Mutations in a minibinder against MtrA

The target is the DNA-binding response regulator MtrA from Pseudomonadota.

Target sequence: MREPPAMPRSHRQRVKTILVVDDELASAEVLSLILEEEGYRTFCAANGQQGLARVRDVRPHLVVLDYMMPVMNGAEMGAALRASADTRDIRILMNSSLPEDAVRTHFSKYDAFLRKPYNVDVALTLIAKLLNGDQQLR

Starting binder sequence: MYEQIVESYRKVKSGEITAEEFIEIADDALREFEEEMEEAGDGDPELREKLAMAINQFKYLLEKILSR

Predicted complex (target, then binder):
């Protein structure tokens, strides 16, 4: 019996995985739904400690990372990601209620910054650029 | 309220409820958020930020259903 033609490899390889790390889990779930609607695979974590564990399991291409979280905040998680060769190239989008200057005082090795509250279309454009385009954001 | 919207969105995608049912739930939630934001005024900026973010997210989901 001949197997049917396999799905195109490019279709399988286009699915990007995003981890949303935010202690406001309900809001994170809605963002996850929005990202899934746009074709991404998504996972959530409630703090940086859970986020790091999830990164090991899922190996996301992008982490959307809140700054103000209990247990382990976004600066601490971001620093941990950059410290290991296994994770230092994962894209990081800092998503914070604080001004970018305040966040950069504590952690600056992220790939993009998105201040809350944000326009969803702007967020999606930025995420697509991080995952599929050249990273030249300033 | 987030849980209600998330649950309803998943149900409309699975076919368990109709688009009209989801639209009604989403419109009601948006109205409540907008009223709560007006009642809060400038006195609670953290609450206003959370409400603004919820409004933005739910409007996006509603538009996805309205456009198909």
């Amino acid at each position: 019996m001949r197997e049917p033609p396999a799905m195109p490899r490019s279709h399988r390889q286009r699915v990007k995985t995003i981890l949303v790390v935010d202690d406001e889990l309900a809001s994170a779930e809605v963002l996850s739904l929005i990202l899934e609607e746009e074709g991404y695979r998504t996972f959530c974590a409630a703090n940086g400690q859970q986020g790091l564990a999830r990164v090991r399991d899922v190996r996301p291409h992008l982490v959307v990372l809140d700054y103000m979280m209990p247990v382990m905040n976004g600066a601490e998680m971001g620093a941990a990601l950059r410290a290991s060769a296994d994770t230092r190239d994962i894209r990081i989008l800092m998503n914070s209620s604080l001004p970018e200057d305040a966040v950069r005082t504590h952690f600056s090795k992220y790939d993009a910054f998105l201040r809350k509250p944000y326009n969803v279309d702007v967020a999606l454009t930025l995420i697509a650029k991080l995952l599929n385009g050249d990273q030249q954001l300033r | 309220m987030y849980e209600q919207i998330v649950e309803s969105y998943r149900k409309v995608k699975s076919g368990e409820i109709t688009a009209e049912e989801f639209i009604e739930i989403a419109d009601d939630a948006l109205r409540e958020f907008e009223e709560e934001m007006e009642e809060a005024g400038d006195g609670d900026p953290e609450l206003r930020e959370k409400l603004a973010m919820a409004i933005n997210q739910f409007k996006y989901l509603l538009e996805k259903i309205l456009s198909r």

All structures and binding effects here are computed estimates that still need confirming by experiment.

The first trial is Y9F/R10K, and predicted binding is better than that of the starting design. In binder helix 1, Phe9 still lies against the target's Glu37 but gives up the tyrosine's hydrogen bond to it and its contact with target Leu33. Lys10 only grazes Leu33, where the arginine rested, while binder Ile5 gains contact with target Val30. That nonpolar contact may help, but neither mutation can be credited alone. Both are carried forward as the running best.

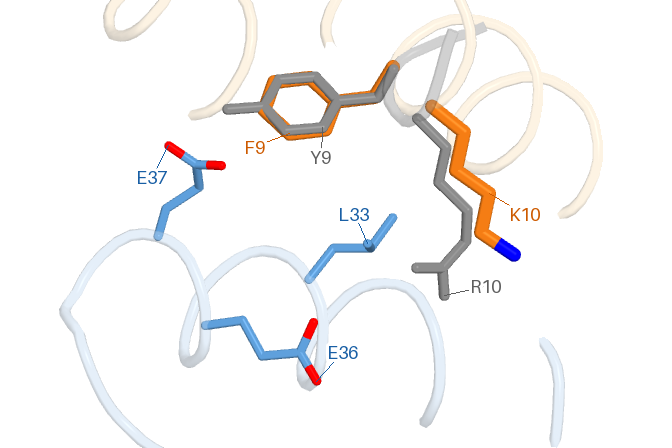
Y9F/R10K beside target Leu33, Glu36 and Glu37, with old side chains in gray, new ones in orange and target residues in blue. Dashes in these pictures mark polar contacts in a single prediction; the text counts only contacts that most of the models share.

According to the model, V6W/F9V likely diminishes binding greatly. Binder Val6 nestles among the target's Glu29, Val30 and Leu33, whereas tryptophan reaches only Val30. At position 9, valine trades target Glu37 for Leu33. The binder's Tyr2 and Ile5 also come off Val30, suggesting that this redistribution of bulk unseats helix 1.

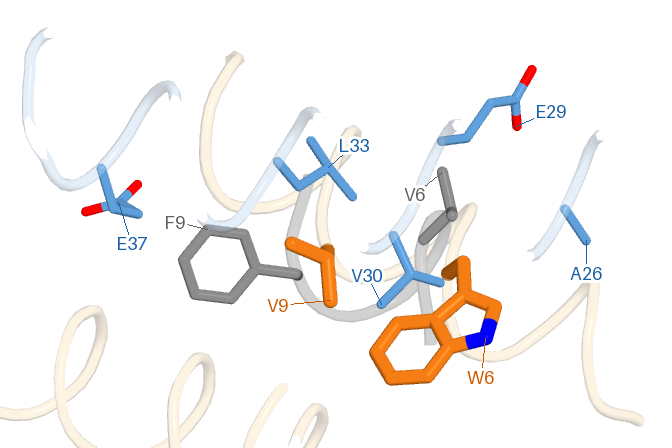
V6W/F9V with target Ala26, Glu29, Val30, Leu33 and Glu37.

The K13A/A52K variant is predicted to bind far less strongly than the running best. Alanine removes the salt bridge from binder Lys13 to target Glu37, and in helix 3, Lys52 fails to keep the contact that Ala52 makes with target Pro117. Binder Glu49 and Asn56 also lose hydrogen bonds to the target. Either mutation could be responsible.

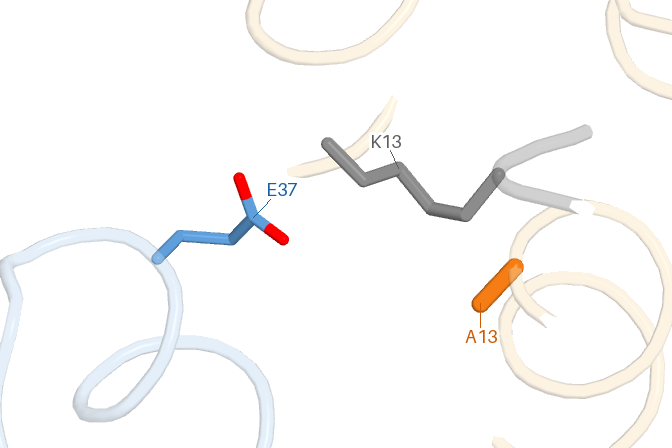
K13A beside target Glu37.

With E7K, the binder is expected to grip the target better. Neither glutamate nor lysine at this helix 1 position makes a lasting target contact, and the small shifts elsewhere, such as binder Phe9 meeting target Leu33, do not clearly explain the gain. Swapping a negative charge for a positive one may suit the glutamate-rich target surface from a distance. E7K joins the running best.

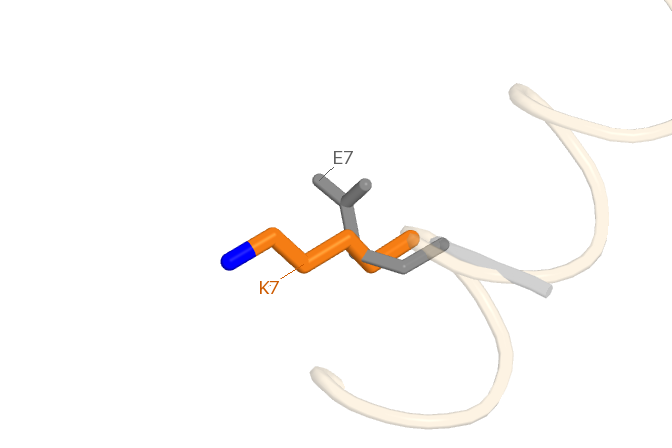
E7K, with no target residue near enough to show.

Predicted binding after F9L/E49K is much worse than that of the running best. Binder Leu9 keeps target Leu33 but no longer reaches Glu37. In helix 3, Lys49 stays against target Pro117 while losing the glutamate's hydrogen bond to Ser97 and its contact with Lys116. Both helices give something up, and this trial alone cannot divide the cost between them.

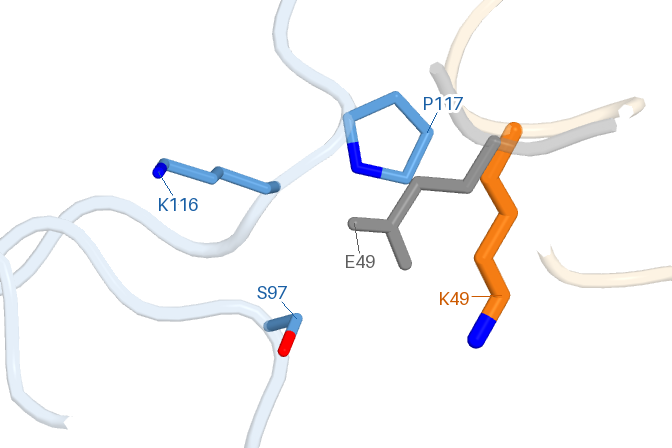
E49K with target Ser97, Lys116 and Pro117.

The model indicates that F9K/Q57I likely weakens binding by a wide margin. Binder Lys9 only brushes target Glu37, so an opposite charge does not reproduce the ring's fit against Leu33 and Glu37. Ile57 in helix 3 touches target Val30 and Ile34, as the glutamine does. Binder Glu63 also ends up near target Asp121, a potentially repulsive pairing.

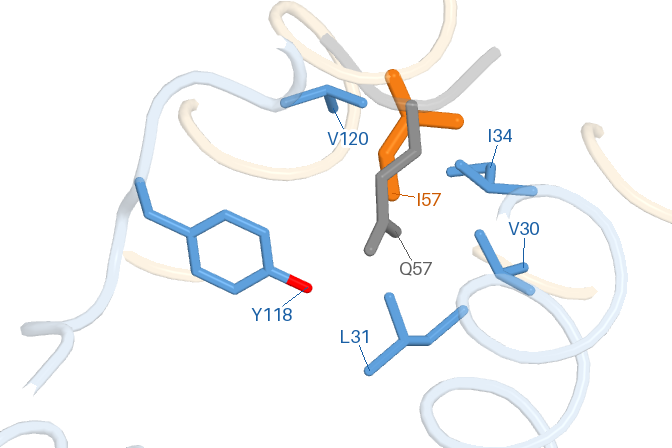
Q57I among target Val30, Leu31, Ile34, Tyr118 and Val120.

The next trial assesses Y2N, and the variant is computed to bind much less strongly than the running best. At the start of helix 1, Tyr2 covers the target's Ala26, Ser27 and Val30. The small, polar asparagine holds none of them, and binder Ile5 leaves Val30 too. The broad ring appears to anchor this end of the helix.

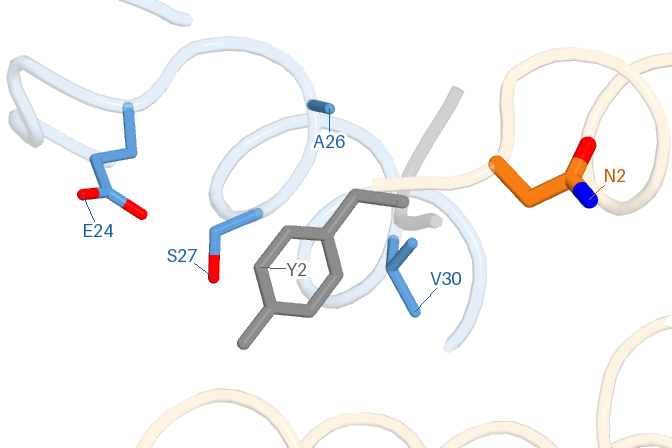
Y2N with target Glu24, Ala26, Ser27 and Val30.

With K50N/Y60L, the binder's modelled grip is far worse. Asn50 in helix 3 cannot replace the lysine's salt bridge to target Glu24. Further along, Leu60 retains target Ile34 and Val120 but loses the tyrosine's reach to Leu124 and its hydrogen bond with Glu38. Each mutation removes a polar interaction with an acidic side chain, and either loss may matter.

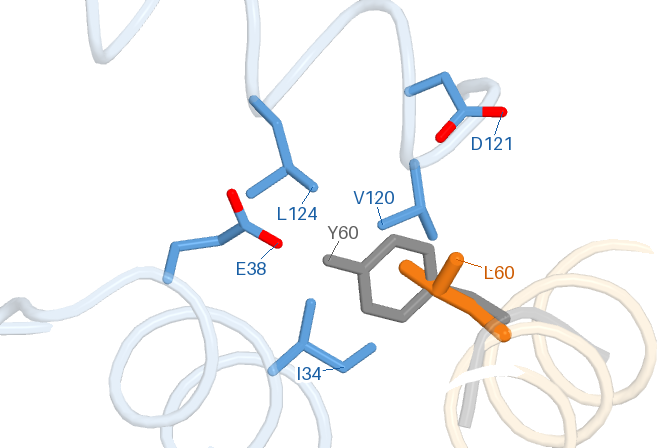
Y60L with target Ile34, Glu38, Val120, Asp121 and Leu124.

After E3I/K50Q, computed binding is much worse than that of the running best. Ile3 in helix 1 drops the glutamate's contact with target Ala26, and neutral Gln50 loses the bridge to target Glu24. A new salt bridge between binder Lys10 and target Glu29 apparently does not compensate. This again points to position 50, though without isolating it.

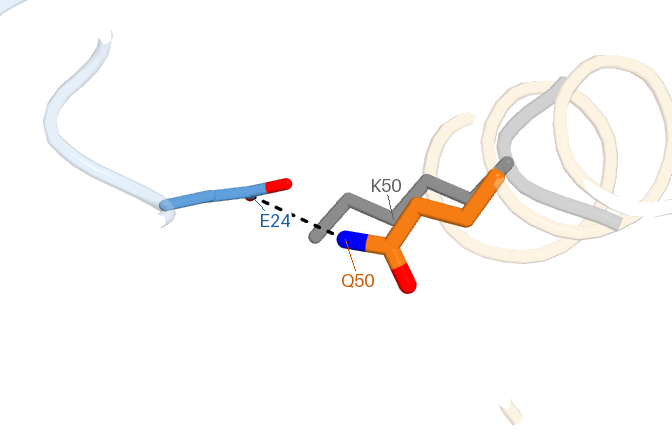
K50Q beside target Glu24.

Going by the model, F9L/N56Y likely reduces binding sharply. Asn56 in helix 3 hydrogen-bonds to the backbone of target Val120, while tyrosine abandons that bond and leans on Pro117 instead. A short amide may suit this loop backbone better, but binder Leu9 again loses target Glu37, so the tyrosine's own effect is uncertain.

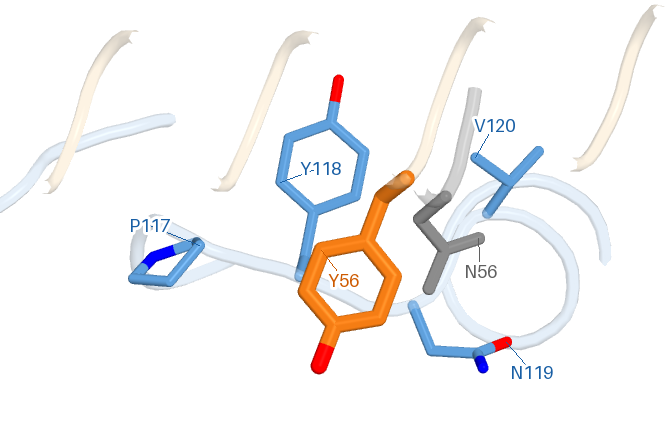
N56Y along target Pro117, Tyr118, Asn119 and Val120.

Assessed alone, F9L gives a variant predicted to bind far less strongly than the running best. Leucine keeps target Leu33 and loses Glu37. The binder's Ile5 and Val6 also slip off target Val30, and its Tyr60 sits less closely against target Glu38. A flat aromatic ring seems to seat the interface in a way a branched side chain cannot. F9L could therefore account for the earlier losses with F9L/E49K and F9L/N56Y.

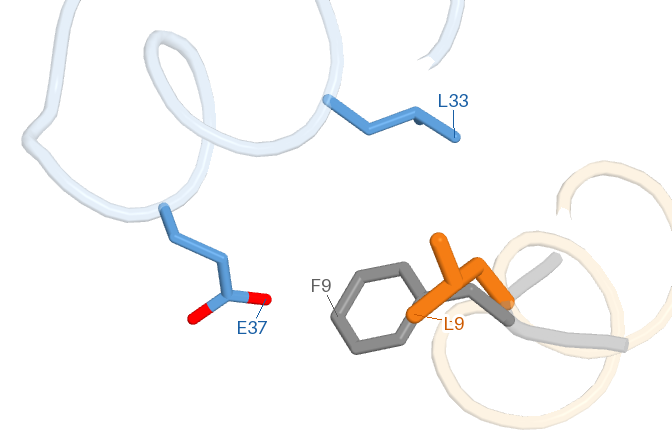
F9L with target Leu33 and Glu37.

With K50F, the binder is predicted to hold the target less well. Phenylalanine finds target Pro117 but forfeits the salt bridge to Glu24. Every replacement of binder Lys50 loses that bridge, and this single mutation supports the inference that the charge pair is worth more than a nonpolar contact with the nearby loop.

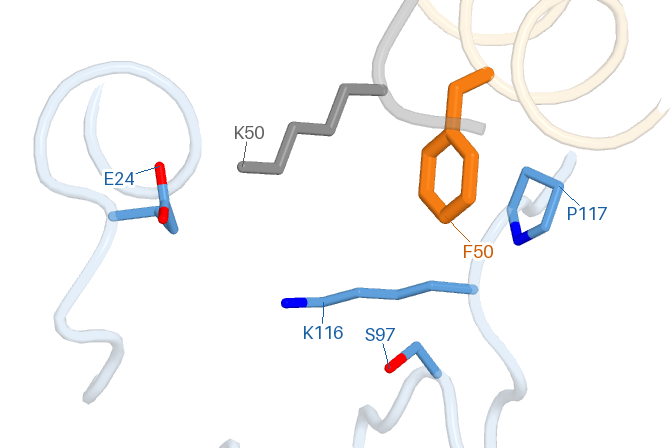
K50F with target Glu24, Ser97, Lys116 and Pro117.

Modelled binding after Y2L is far worse than that of the running best. Unlike asparagine, leucine preserves contact with target Ala26 and Val30, but it misses Ser27, and binder Ile5 again parts from Val30. Taken with Y2N, this suggests that position 2 needs the size and shape of tyrosine as well as nonpolar character.

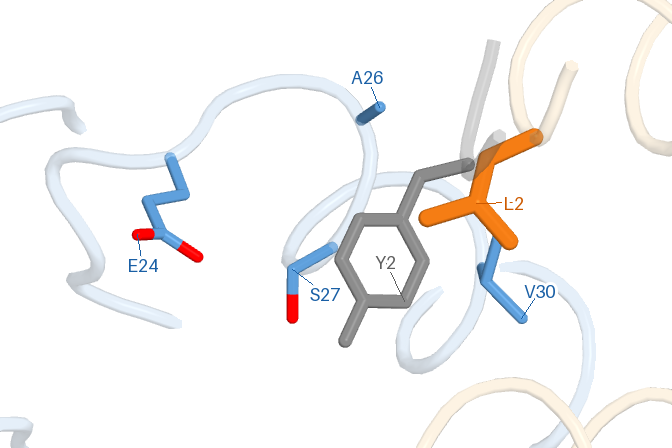
Y2L with target Glu24, Ala26, Ser27 and Val30.

The model suggests that I5M/V6A likely diminishes binding. In helix 1, flexible Met5 does not keep the isoleucine's hold on target Val30, and Ala6 retains only target Glu29, losing Val30 and Leu33. Poorer coverage of this hydrophobic patch is a plausible cause, with each mutation's share unknown.

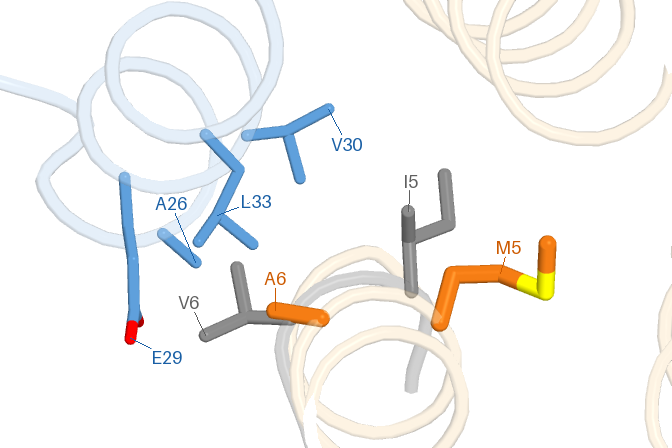
I5M/V6A with target Ala26, Glu29, Val30 and Leu33.

The Q57L variant is expected to bind much less strongly than the running best. Leucine meets target Val30 and Ile34 just as glutamine does, so its own contacts do not explain the drop. Elsewhere, binder Ile5 and Val6 lose Val30, and binder Tyr60 fits less snugly against target Glu38. Along with the earlier Ile57 variant, this hints that the site prefers an unbranched side chain with a polar tip.

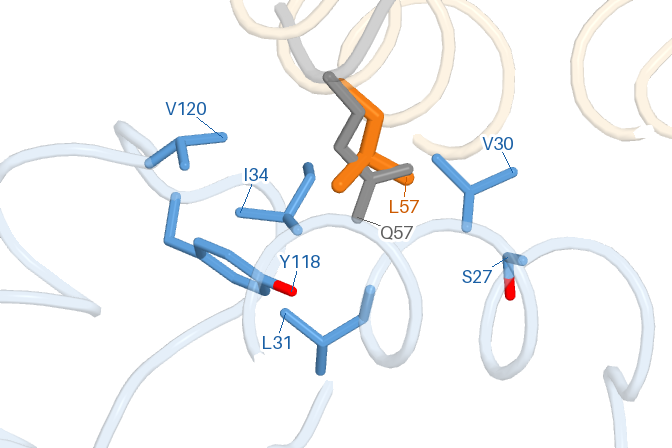
Q57L among target Ser27, Val30, Leu31, Ile34, Tyr118 and Val120.

With E49G, the binder's predicted grip improves. Glycine gives up the hydrogen bond to target Ser97 and the contact with Lys116, and only skims Pro117, while binder Asn56 gains contact with target Asn119. The contacts do not readily explain the improvement. Removing the glutamate may let helix 3 settle against the loop, or ease repulsion from the acidic target surface. E49G is carried forward.

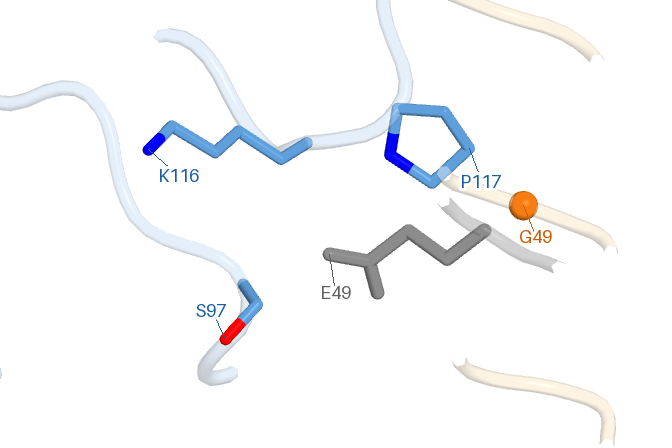
E49G with target Ser97, Lys116 and Pro117.

Binding after A52I is computed to be far worse than that of the running best. Binder Ala52 has no persistent target contact by this stage, and isoleucine adds one with Pro117. Binder Asn56 gains a hydrogen bond to the backbone of target Tyr118 but loses Asn119, and binder Glu3 and Ile5 come away from target Ala26 and Val30. The extra bulk may shift the whole binder, which would also fit the earlier Lys52 variant.

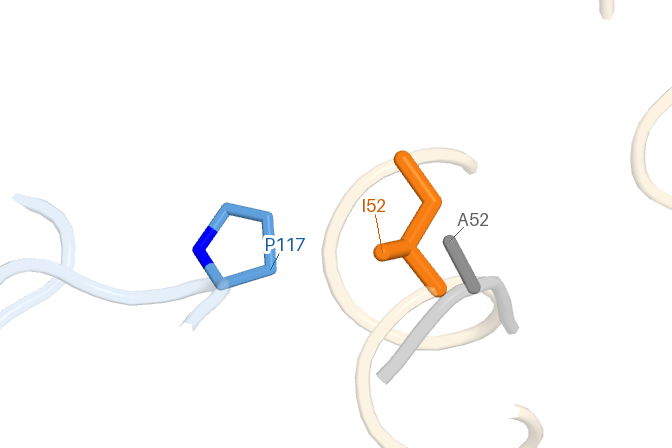
A52I beside target Pro117.

The overall best design carries E7K/Y9F/R10K/E49G. It is predicted to bind far better than the starting design, and its interface is modelled with confidence.

Final binder sequence: MYEQIVKSFKKVKSGEITAEEFIEIADDALREFEEEMEEAGDGDPELRGKLAMAINQFKYLLEKILSR

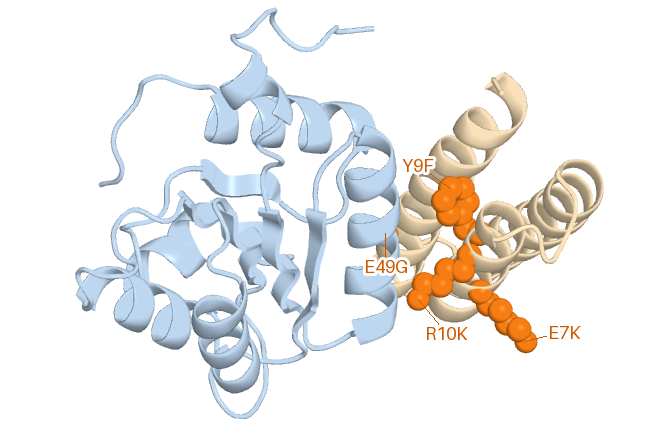
The final complex, with the target in pale blue, the binder in pale orange and side chains that differ from the start as orange spheres.

The predictions favor a binder that covers the target's hydrophobic Val30, Leu33, Ile34 and Val120 and meets the surrounding glutamates with positive charge. On helix 1, that means aromatic rings at Tyr2 and Phe9, with the branched nonpolar Ile5 and Val6 between them. On helix 3, Met53 lies against target Pro117 and Tyr118, and Leu61 against target Ile34. Binder Asn56, Gln57 and Tyr60 combine close packing with hydrogen bonds, in the final model to the target's Val120 backbone, Tyr118 and Glu38 respectively.

Around this core, binder Lys50 pairs with target Glu24, binder Lys13 and Arg68 with target Glu37, and binder Lys64 with target Glu38, though only Lys50 is tested alone. The predictions also favor lysine at binder position 7 and glycine at 49 over the original glutamates. They disfavor smaller, nonaromatic residues at 2 or 9, leucine at 57, added bulk at 52 and loss of the positive charge at 50. On the weaker evidence of paired mutations, they also argue against making position 6 much larger or smaller.